The starting design, a 94-residue minibinder, laid two helices and their connecting loop across the helices and strands of its target, an ABM domain-containing protein from Gammaproteobacteria. Every structure and binding outcome here was computed, and none was measured.

Target sequence: MFEQGLFITAELQVKPDIDLDTAIAAIHSFCEGMNSEKGCSMALPLQDRENPRRFIFWERYEDKAAFEHHFQAEHTQKFIQSGLTELVQAFETQLLTEQK

Starting binder: SIPELRTIIDAIMGALLLLRIVQNTGSLGALGLVRQIARDNMAPRSRRAAVRLVSQLEAAESPREIRRLARRLKPVLERFEGEVEAELAAAERQ

Here is the predicted structure of the unmutated complex.
Amino acid sequence: MFEQGLFITAELQVKPDIDLDTAIAAIHSFCEGMNSEKGCSMALPLQDRENPRRFIFWERYEDKAAFEHHFQAEHTQKFIQSGLTELVQAFETQLLTEQK
Amino acid sequence: SIPELRTIIDAIMGALLLLRIVQNTGSLGALGLVRQIARDNMAPRSRRAAVRLVSQLEAAESPREIRRLARRLKPVLERFEGEVEAELAAAERQ
């Protein structure tokens, strides 16, 4: 059970000319980096079962400031500039009901 | 060099990805990285145009204003990316 926070859902597509295993390794490394951020309590990479190049990142940040700080992290900057993926969409969400 | 040109293209595509994050989430923190990418990778004229628009985005107060400014920033990034792609293609032919 998760406490309330700022939840990010991001859909990414590994580009067609990128080796998928290389992208998967980078995705795991990026998620390890996110999970090490003080303000990030969850970063889960989810792979589409029918399209193995489609991924959902499901992330929880303490608040908006923590999410803003996330863009300063070296692992974020590295992944963003890696050329491995394209962003399809992203959403800031919250738990539908109050959590303890 | 060819690897340097590819690195620049990847960085600019990253800036476009960050712009999509700003549009989808309203997160202005991503704009700092867009600014840094522009400073590190773009030619002076394109860099100045991009950085000016990033500053305006940082001051934006509504989703409508963010969308309007993003529509102006996107082609600045895409035009420069296209110039680097043309340069890469020429280098690969040698």
């Amino acid at each position: 059970m998760f406490e309330q926070g700022l939840f990010i859902t991001a859909e990414l597509q590994v580009k067609p000319d990128i080796d998928l295993d290389t992208a998967i390794a980078a995705i795991h490394s990026f998620c390890e980096g996110m999970n090490s951020e003080k303000g990030c309590s969850m970063a889960l990479p989810l792979q589409d079962r029918e399209n193995p190049r489609r991924f959902i990142f499901w992330e929880r940040y303490e608040d908006k400031a923590a999410f803003e700080h996330h863009f300063q992290a070296e692992h974020t900057q590295k992944f963003i500039q890696s050329g491995l993926t394209e962003l399809v969409q992203a959403f800031e969400t919250q738990l539908l009901t109050e959590q303890k | 060099s060819i690897p340097e040109l590819r690195t620049i293209i990847d960085a600019i595509m990253g800036a476009l990805l960050l712009l999509r994050i700003v549009q989808n989430t309203g997160s202005l923190g991503a704009l700092g990285l867009v600014r840094q990418i522009a400073r590190d990778n773009m030619a002076p004229r394109s860099r100045r145009a991009a950085v000016r628009l990033v500053s305006q985005l940082e001051a934006a107060e509504s989703p409508r204003e963010i969308r309007r400014l993003a529509r102006r920033l996107k082609p600045v990034l895409e035009r420069f990316e296209g110039e680097v792609e043309a340069e890469l293609a020429a280098a690969e032919r040698q």

The binder's first helix ran from the target's Ser82 and Gly83, past Leu87, to Ala90 and Glu92. The connecting loop sat by the target's Phe67 and Glu68, and the second helix returned along its Phe71, Gln77, Ile80 and Gln81. Each variant was compared with the best design up to that point, the parent sequence.

The first round put methionine in place of Ile21, a first-helix residue that rested against the target's Phe71. With this replacement, the binder was predicted to bind better, and the variant became the parent sequence. Met21 lay against the target's Leu87 and Ala90 instead, while hydrogen bonds from the binder's backbone to Lys64 and Glu68 were lost. The longer, unbranched side chain probably reached the nonpolar strand surface more comfortably.

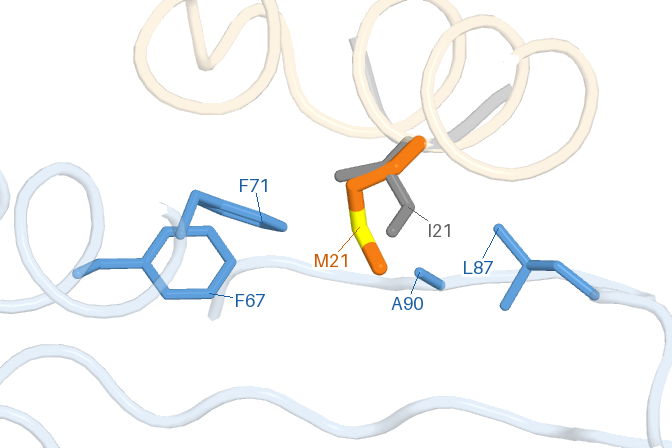
Methionine (orange) in place of Ile21 (gray), with the target's Phe67, Phe71, Leu87 and Ala90 in blue. Here and below, any dashes link polar atoms that lie close in one sampled model; the text counts only contacts that most of the models share.

Round two tried methionine in place of Gln36, which hydrogen-bonded from the second helix to the target's Gln77. On this prediction, the replacement made binding far weaker. Met36 leaned on the target's Gln77 and Ile80, and the binder's Asn24 lost its hydrogen bond to the backbone of Ala90. Nonpolar contact was apparently a poor exchange for those polar interactions.

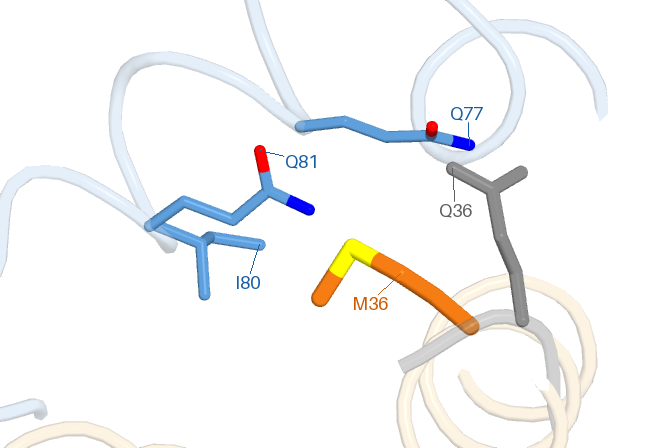
Methionine in place of Gln36, beside the target's Gln77, Ile80 and Gln81.

Next came lysine in place of Arg20, which lay against the target's Leu87 and hydrogen-bonded to the backbone of Leu87 and Val88. Owing to this replacement, the modelled complex strengthened, and Lys20 was carried forward. Lysine made the same contacts as arginine, so the contacts alone did not explain the gain.

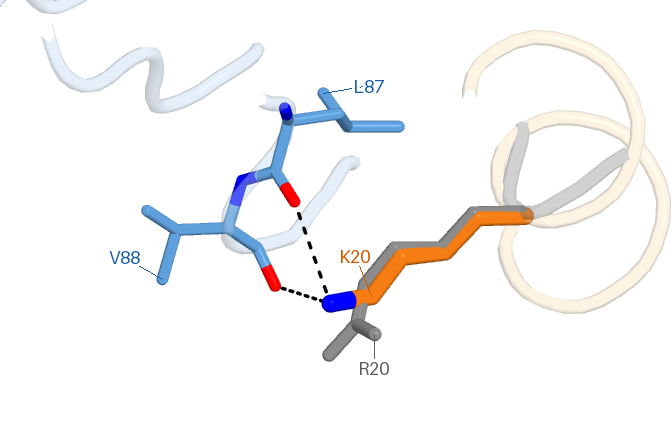
Lysine in place of Arg20, with the target's Leu87 and Val88.

Round four put arginine in place of Ser27, a loop residue touching the target's Phe67. For this variant, the predicted strength of binding shrank sharply. The binder could not be placed reliably on the target, leaving no new contacts to read. A long, positive side chain may have been hard to accommodate so near the target's Lys64.

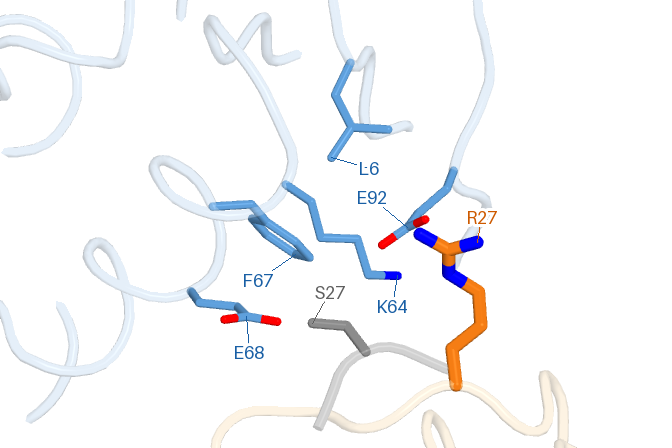
Arginine in place of Ser27, overlaid on the parent's pose near the target's Lys64, Phe67, Glu68 and Glu92.

Round five introduced serine in place of Met13, which only grazed the target's Lys15 from the first helix. With serine there, the binder was expected to bind better, and this became the parent sequence. Ser13 formed a hydrogen bond to Lys15, suggesting that a small hydroxyl suited the lysine's amino group better than a long, greasy chain had.

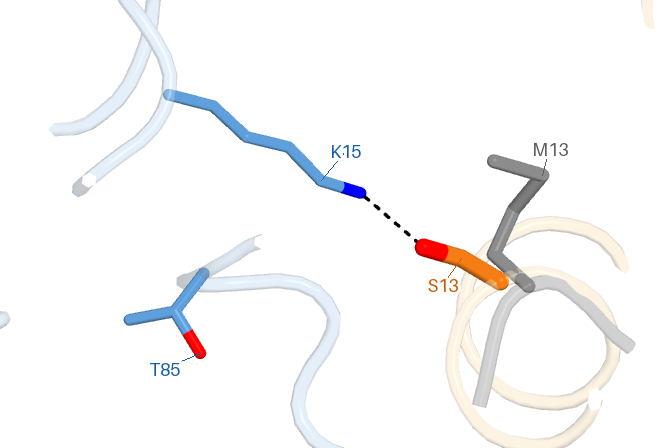
Serine in place of Met13, near the target's Lys15 and Thr85.

Round six combined tyrosine in place of Leu17 with tryptophan in place of Thr25. The leucine had contacted the target's Ile80, Glu86 and Leu87, and the threonine its Ala90, Phe91 and Glu92. As computed, the pair made binding much weaker. Tyr17 traded Glu86 for the target's Leu12, while Trp25 kept its neighbours and added a backbone hydrogen bond to the target's Lys64. The binder's Ser13 lost its bond to Lys15, and Lys20 its bond to Val88. The added bulk may have unseated the first helix, though neither replacement could be blamed alone.

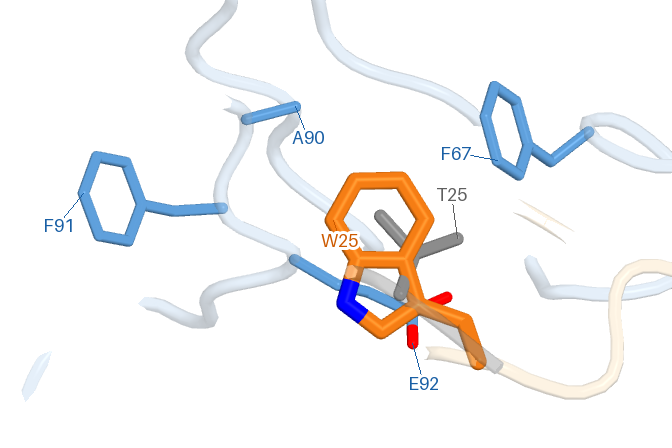
Tryptophan in place of Thr25, with the target's Phe67, Ala90, Phe91 and Glu92.

Round seven tried phenylalanine in place of Lys20, the residue bonded to the target's backbone at Leu87 and Val88. With that change, the predicted complex weakened greatly. The ring lay against both residues but could not donate a hydrogen bond, and the binder's Asn24 lost its hold on Gln89 and Ala90. New bonds from the second helix to the target's Glu68 and Gln77 did not compensate. This stretch of target backbone seemed to need a donor, which lysine and arginine both supplied.

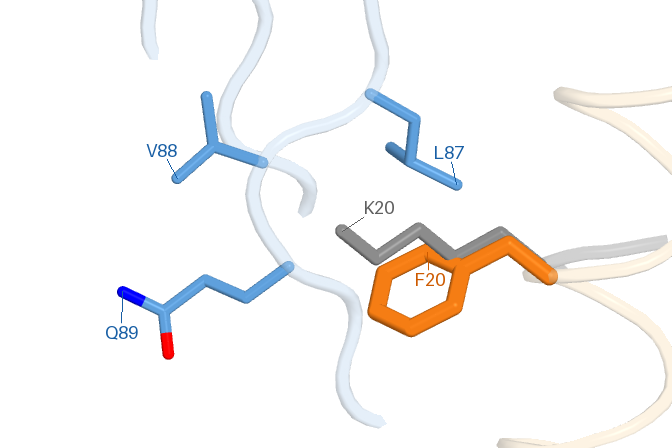
Phenylalanine in place of Lys20, alongside the target's Leu87, Val88 and Gln89.

Round eight brought glutamine in place of Asp10 and histidine in place of Ala11. The aspartate had rested on the target's Ser82 and Gly83, and the alanine had just brushed its Gln81. For this variant, the computed strength of binding fell. His11 settled against Gln81, but the binder's Ile37 lost that same contact, and Gln10 only skimmed the target from Ile80 to Gly83. A looser fit at this end may have outweighed what histidine added.

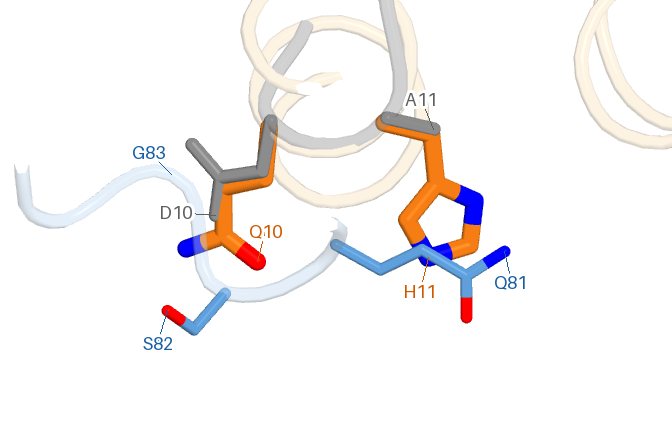
Glutamine in place of Asp10 and histidine in place of Ala11, by the target's Gln81, Ser82 and Gly83.

Round nine placed lysine in place of Leu33 and threonine in place of Ile37. On the second helix, the leucine had covered the target's Gln77 and Ile80, and the isoleucine its Gln81. With both replacements, the binder was predicted to bind far worse, and no dependable arrangement of the complex emerged. Making this hydrophobic face polar and charged plausibly undermined it, but the two effects could not be separated.

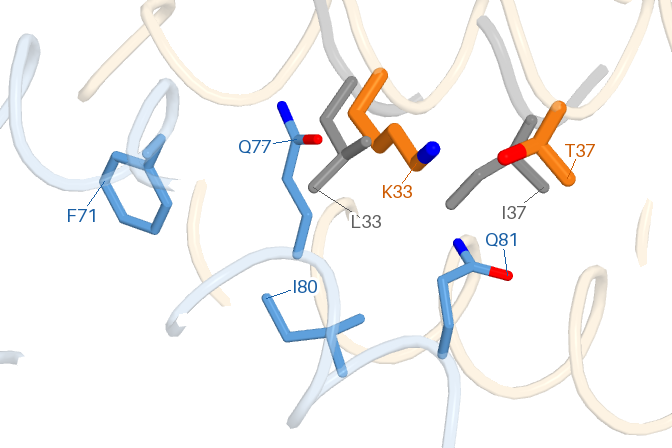
Lysine in place of Leu33 and threonine in place of Ile37, with the target's Phe71, Gln77, Ile80 and Gln81.

Round ten paired aspartate in place of Asn24 with tryptophan in place of Ala30. The asparagine had touched the target's Gln89 and Ala90, bonding to the latter's backbone, while the alanine sat against its Phe71. On this prediction, the pair made binding far weaker. Asp24 held no consistent contact, whereas Trp30 reached the target's Phe67, Phe71 and Ala90 and hydrogen-bonded to Glu92. The binder shifted, giving up contacts at Asp10 and Ser13. The indole may have acted as a wedge, and aspartate lacked the amide's hydrogen-bond donor.

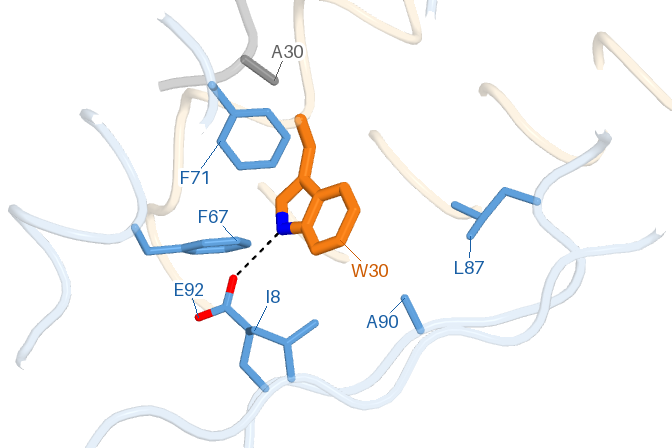
Tryptophan in place of Ala30, among the target's Phe67, Phe71, Ala90 and Glu92.

Round eleven put tyrosine in place of Gly26, a loop residue with no stable target contact, and valine in place of Leu33, which lay on the target's Gln77 and Ile80. The modelled complex held about as well as before, and the parent sequence stayed. Tyr26 only brushed the target's Lys64 and Glu68, while Val33 kept Gln77 and exchanged Ile80 for Phe71. A smaller hydrophobic residue seemed acceptable at position 33, although opposing effects could have cancelled.

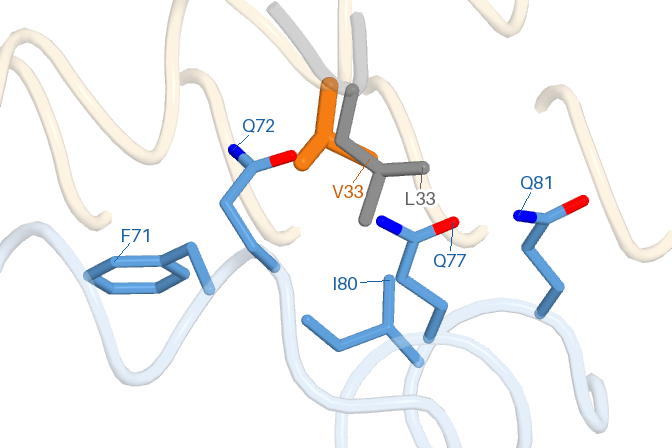
Valine in place of Leu33, near the target's Phe71, Gln77 and Ile80.

Round twelve tried tyrosine in place of Gly29, which lightly touched the target's Glu68 and Phe71. For this variant, the expected strength of binding persisted roughly unchanged, and it was not carried forward. Tyr29 spread over the target's Lys64, Phe67, Glu68 and Phe71, but the binder's Met21 left Leu87 and its Ser27 left Phe67. There was apparently room for a ring, with the gains perhaps offset by those losses.

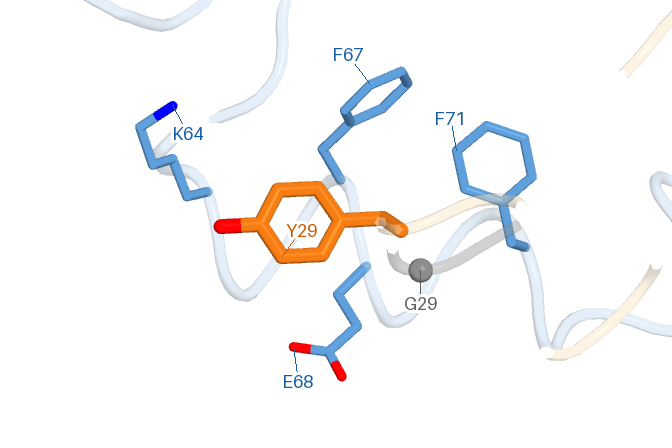
Tyrosine in place of Gly29, with the target's Lys64, Phe67, Glu68 and Phe71.

Round thirteen put phenylalanine in place of Ala30, whose methyl group met the target's Phe71. With this replacement, the binder was computed to bind much worse. Phe30 contacted both Phe67 and Phe71, yet the binder's Leu17, Thr25 and Ser27 lost the target's Glu86, Ala90 and Phe67, respectively. Together with the earlier tryptophan variant, this suggested that a small residue here let the surrounding surfaces close.

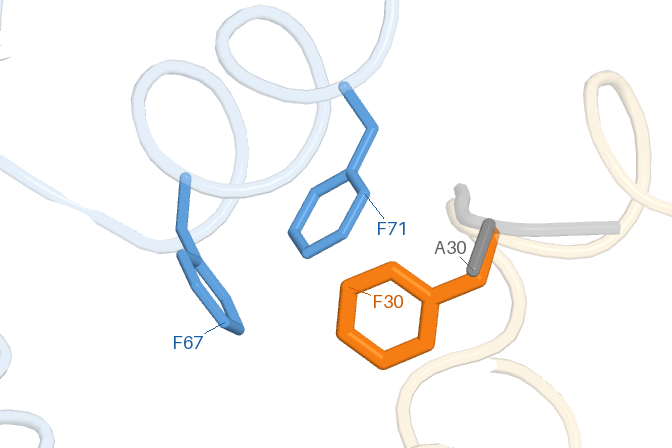
Phenylalanine in place of Ala30, beside the target's Phe67 and Phe71.

Round fourteen combined tyrosine in place of Thr25, which lay on the target's Ala90, Phe91 and Glu92, with asparagine in place of Gln36, by then only grazing its Gln77. Owing to the pair, the predicted complex weakened severely. Tyr25 hydrogen-bonded to the backbone of Glu92 and, through its own backbone, to the target's Lys64, but left Ala90. Asn36 had no lasting contact. Crowding at position 25, shorter reach at 36, or both could have been responsible.

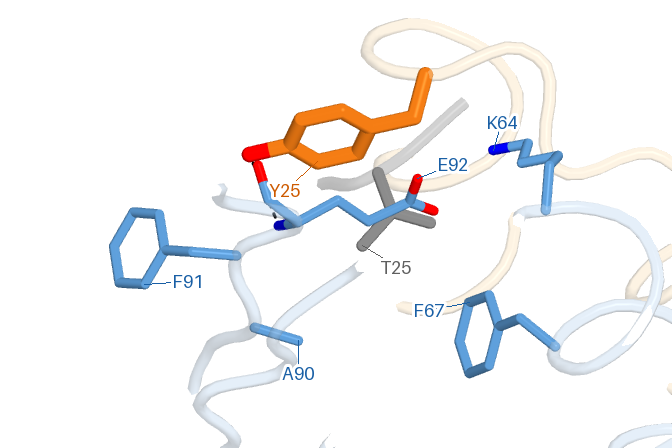
Tyrosine in place of Thr25, among the target's Lys64, Phe67, Ala90, Phe91 and Glu92.

Round fifteen introduced serine in place of Gly14, which skimmed the target's Ile80, and tyrosine in place of Leu17, which contacted its Ile80, Glu86 and Leu87. As modelled, these made binding far weaker. Ser14 touched Ile80 and bonded to its backbone, and Tyr17 retained the leucine's partners. However, the binder's Asp10 came away from Ser82 and Gly83, and its Leu33 from Ile80. Extra volume beneath the first helix was a plausible cause, though Tyr17 was never tested alone.

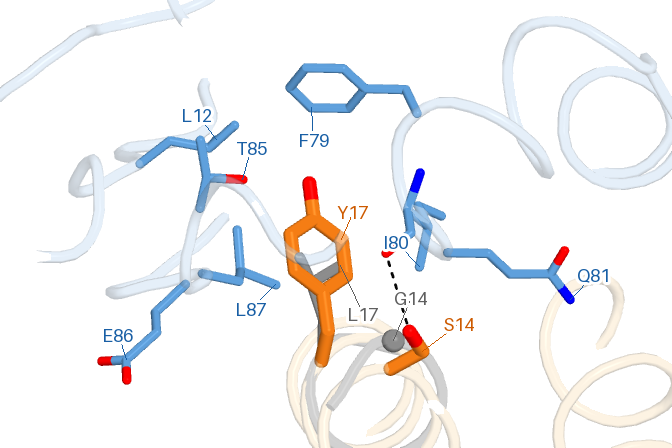
Tyrosine in place of Leu17 and serine in place of Gly14, with the target's Ile80, Glu86 and Leu87.

Round sixteen put asparagine in place of Asp10, next to the target's Ser82 and Gly83, and valine in place of Thr25, against its Ala90, Phe91 and Glu92. For this variant, the predicted strength of binding grew, and it became the parent sequence. Both residues kept those neighbours. Asn10 added a hydrogen bond to the backbone of Ser82, Val25 reached the target's Phe67, and the binder's backbone around the loop bonded to Lys64 and Glu68, although some contacts elsewhere lapsed. An amide donor and a methyl instead of a hydroxyl probably improved the chemical match without adding bulk, but the credit could not be divided.

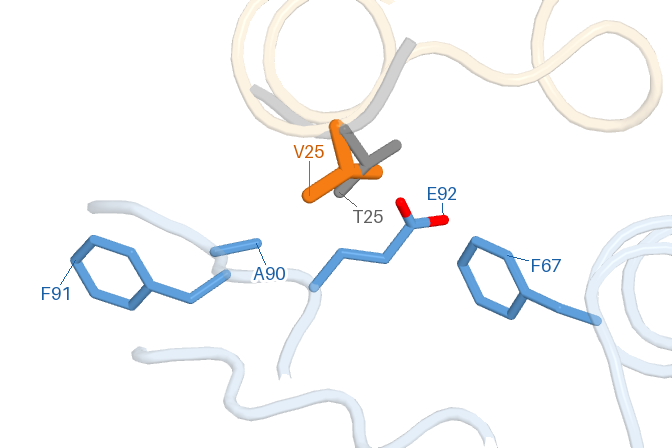
Valine in place of Thr25, with the target's Phe67, Ala90, Phe91 and Glu92.

Round seventeen tried histidine in place of Ser13, which hydrogen-bonded to the target's Lys15, and tyrosine in place of Gly26, whose backbone now bonded to its Lys64. With these in place, the binder was expected to bind far worse, and its position on the target was uncertain. Tyr26 had been tolerated in round eleven, casting some suspicion on histidine, but the loop's contacts had changed since then.

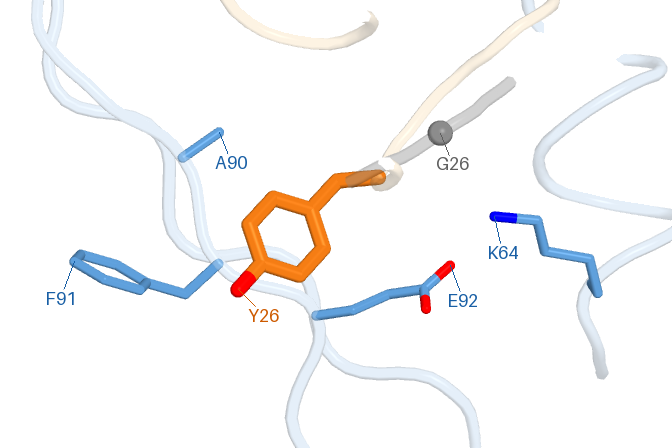
Tyrosine in place of Gly26, overlaid on the parent's pose near the target's Lys64, Ala90, Phe91 and Glu92.

The best design overall came from round sixteen and carried Asn10, Ser13, Lys20, Met21 and Val25. It was predicted to bind far better than the start, with a confidently modelled interface.

Final binder: SIPELRTIINAISGALLLLKMVQNVGSLGALGLVRQIARDNMAPRSRRAAVRLVSQLEAAESPREIRRLARRLKPVLERFEGEVEAELAAAERQ

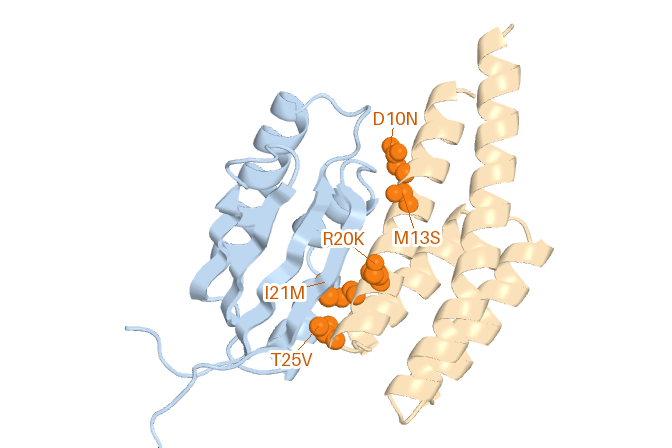
The whole final complex, with the target pale blue, the binder pale orange and the side chains that differ from the start as orange spheres.

The predictions favored an aliphatic core of binder residues Leu17, Leu18, Met21 and Val25, covering the target's Phe67, Phe71, Ile80, Leu87 and Ala90, supported by a small Ala30 and hydrophobic side chains at 33 and 37. Around it, they favored polar residues able to bond to the target's backbone: Asn10 to Ser82, Lys20 to Val88 and Asn24 to Ala90. The binder's Ser13 and Gln36 partnered the target's Lys15 and Gln77, while its loop, with a small Ser27, bonded to Lys64 and Glu68.

The clearest things to avoid, on these predictions, were phenylalanine at binder position 20 or 30, arginine at 27 and methionine at 36. Aromatic residues at 17 or 25, aspartate at 24 and polar residues at 33 and 37 also fared badly, though only tested in pairs. Overall, the modelled interface favored modest side chains matched to their neighbours' chemistry over large ones that simply touched more of the target.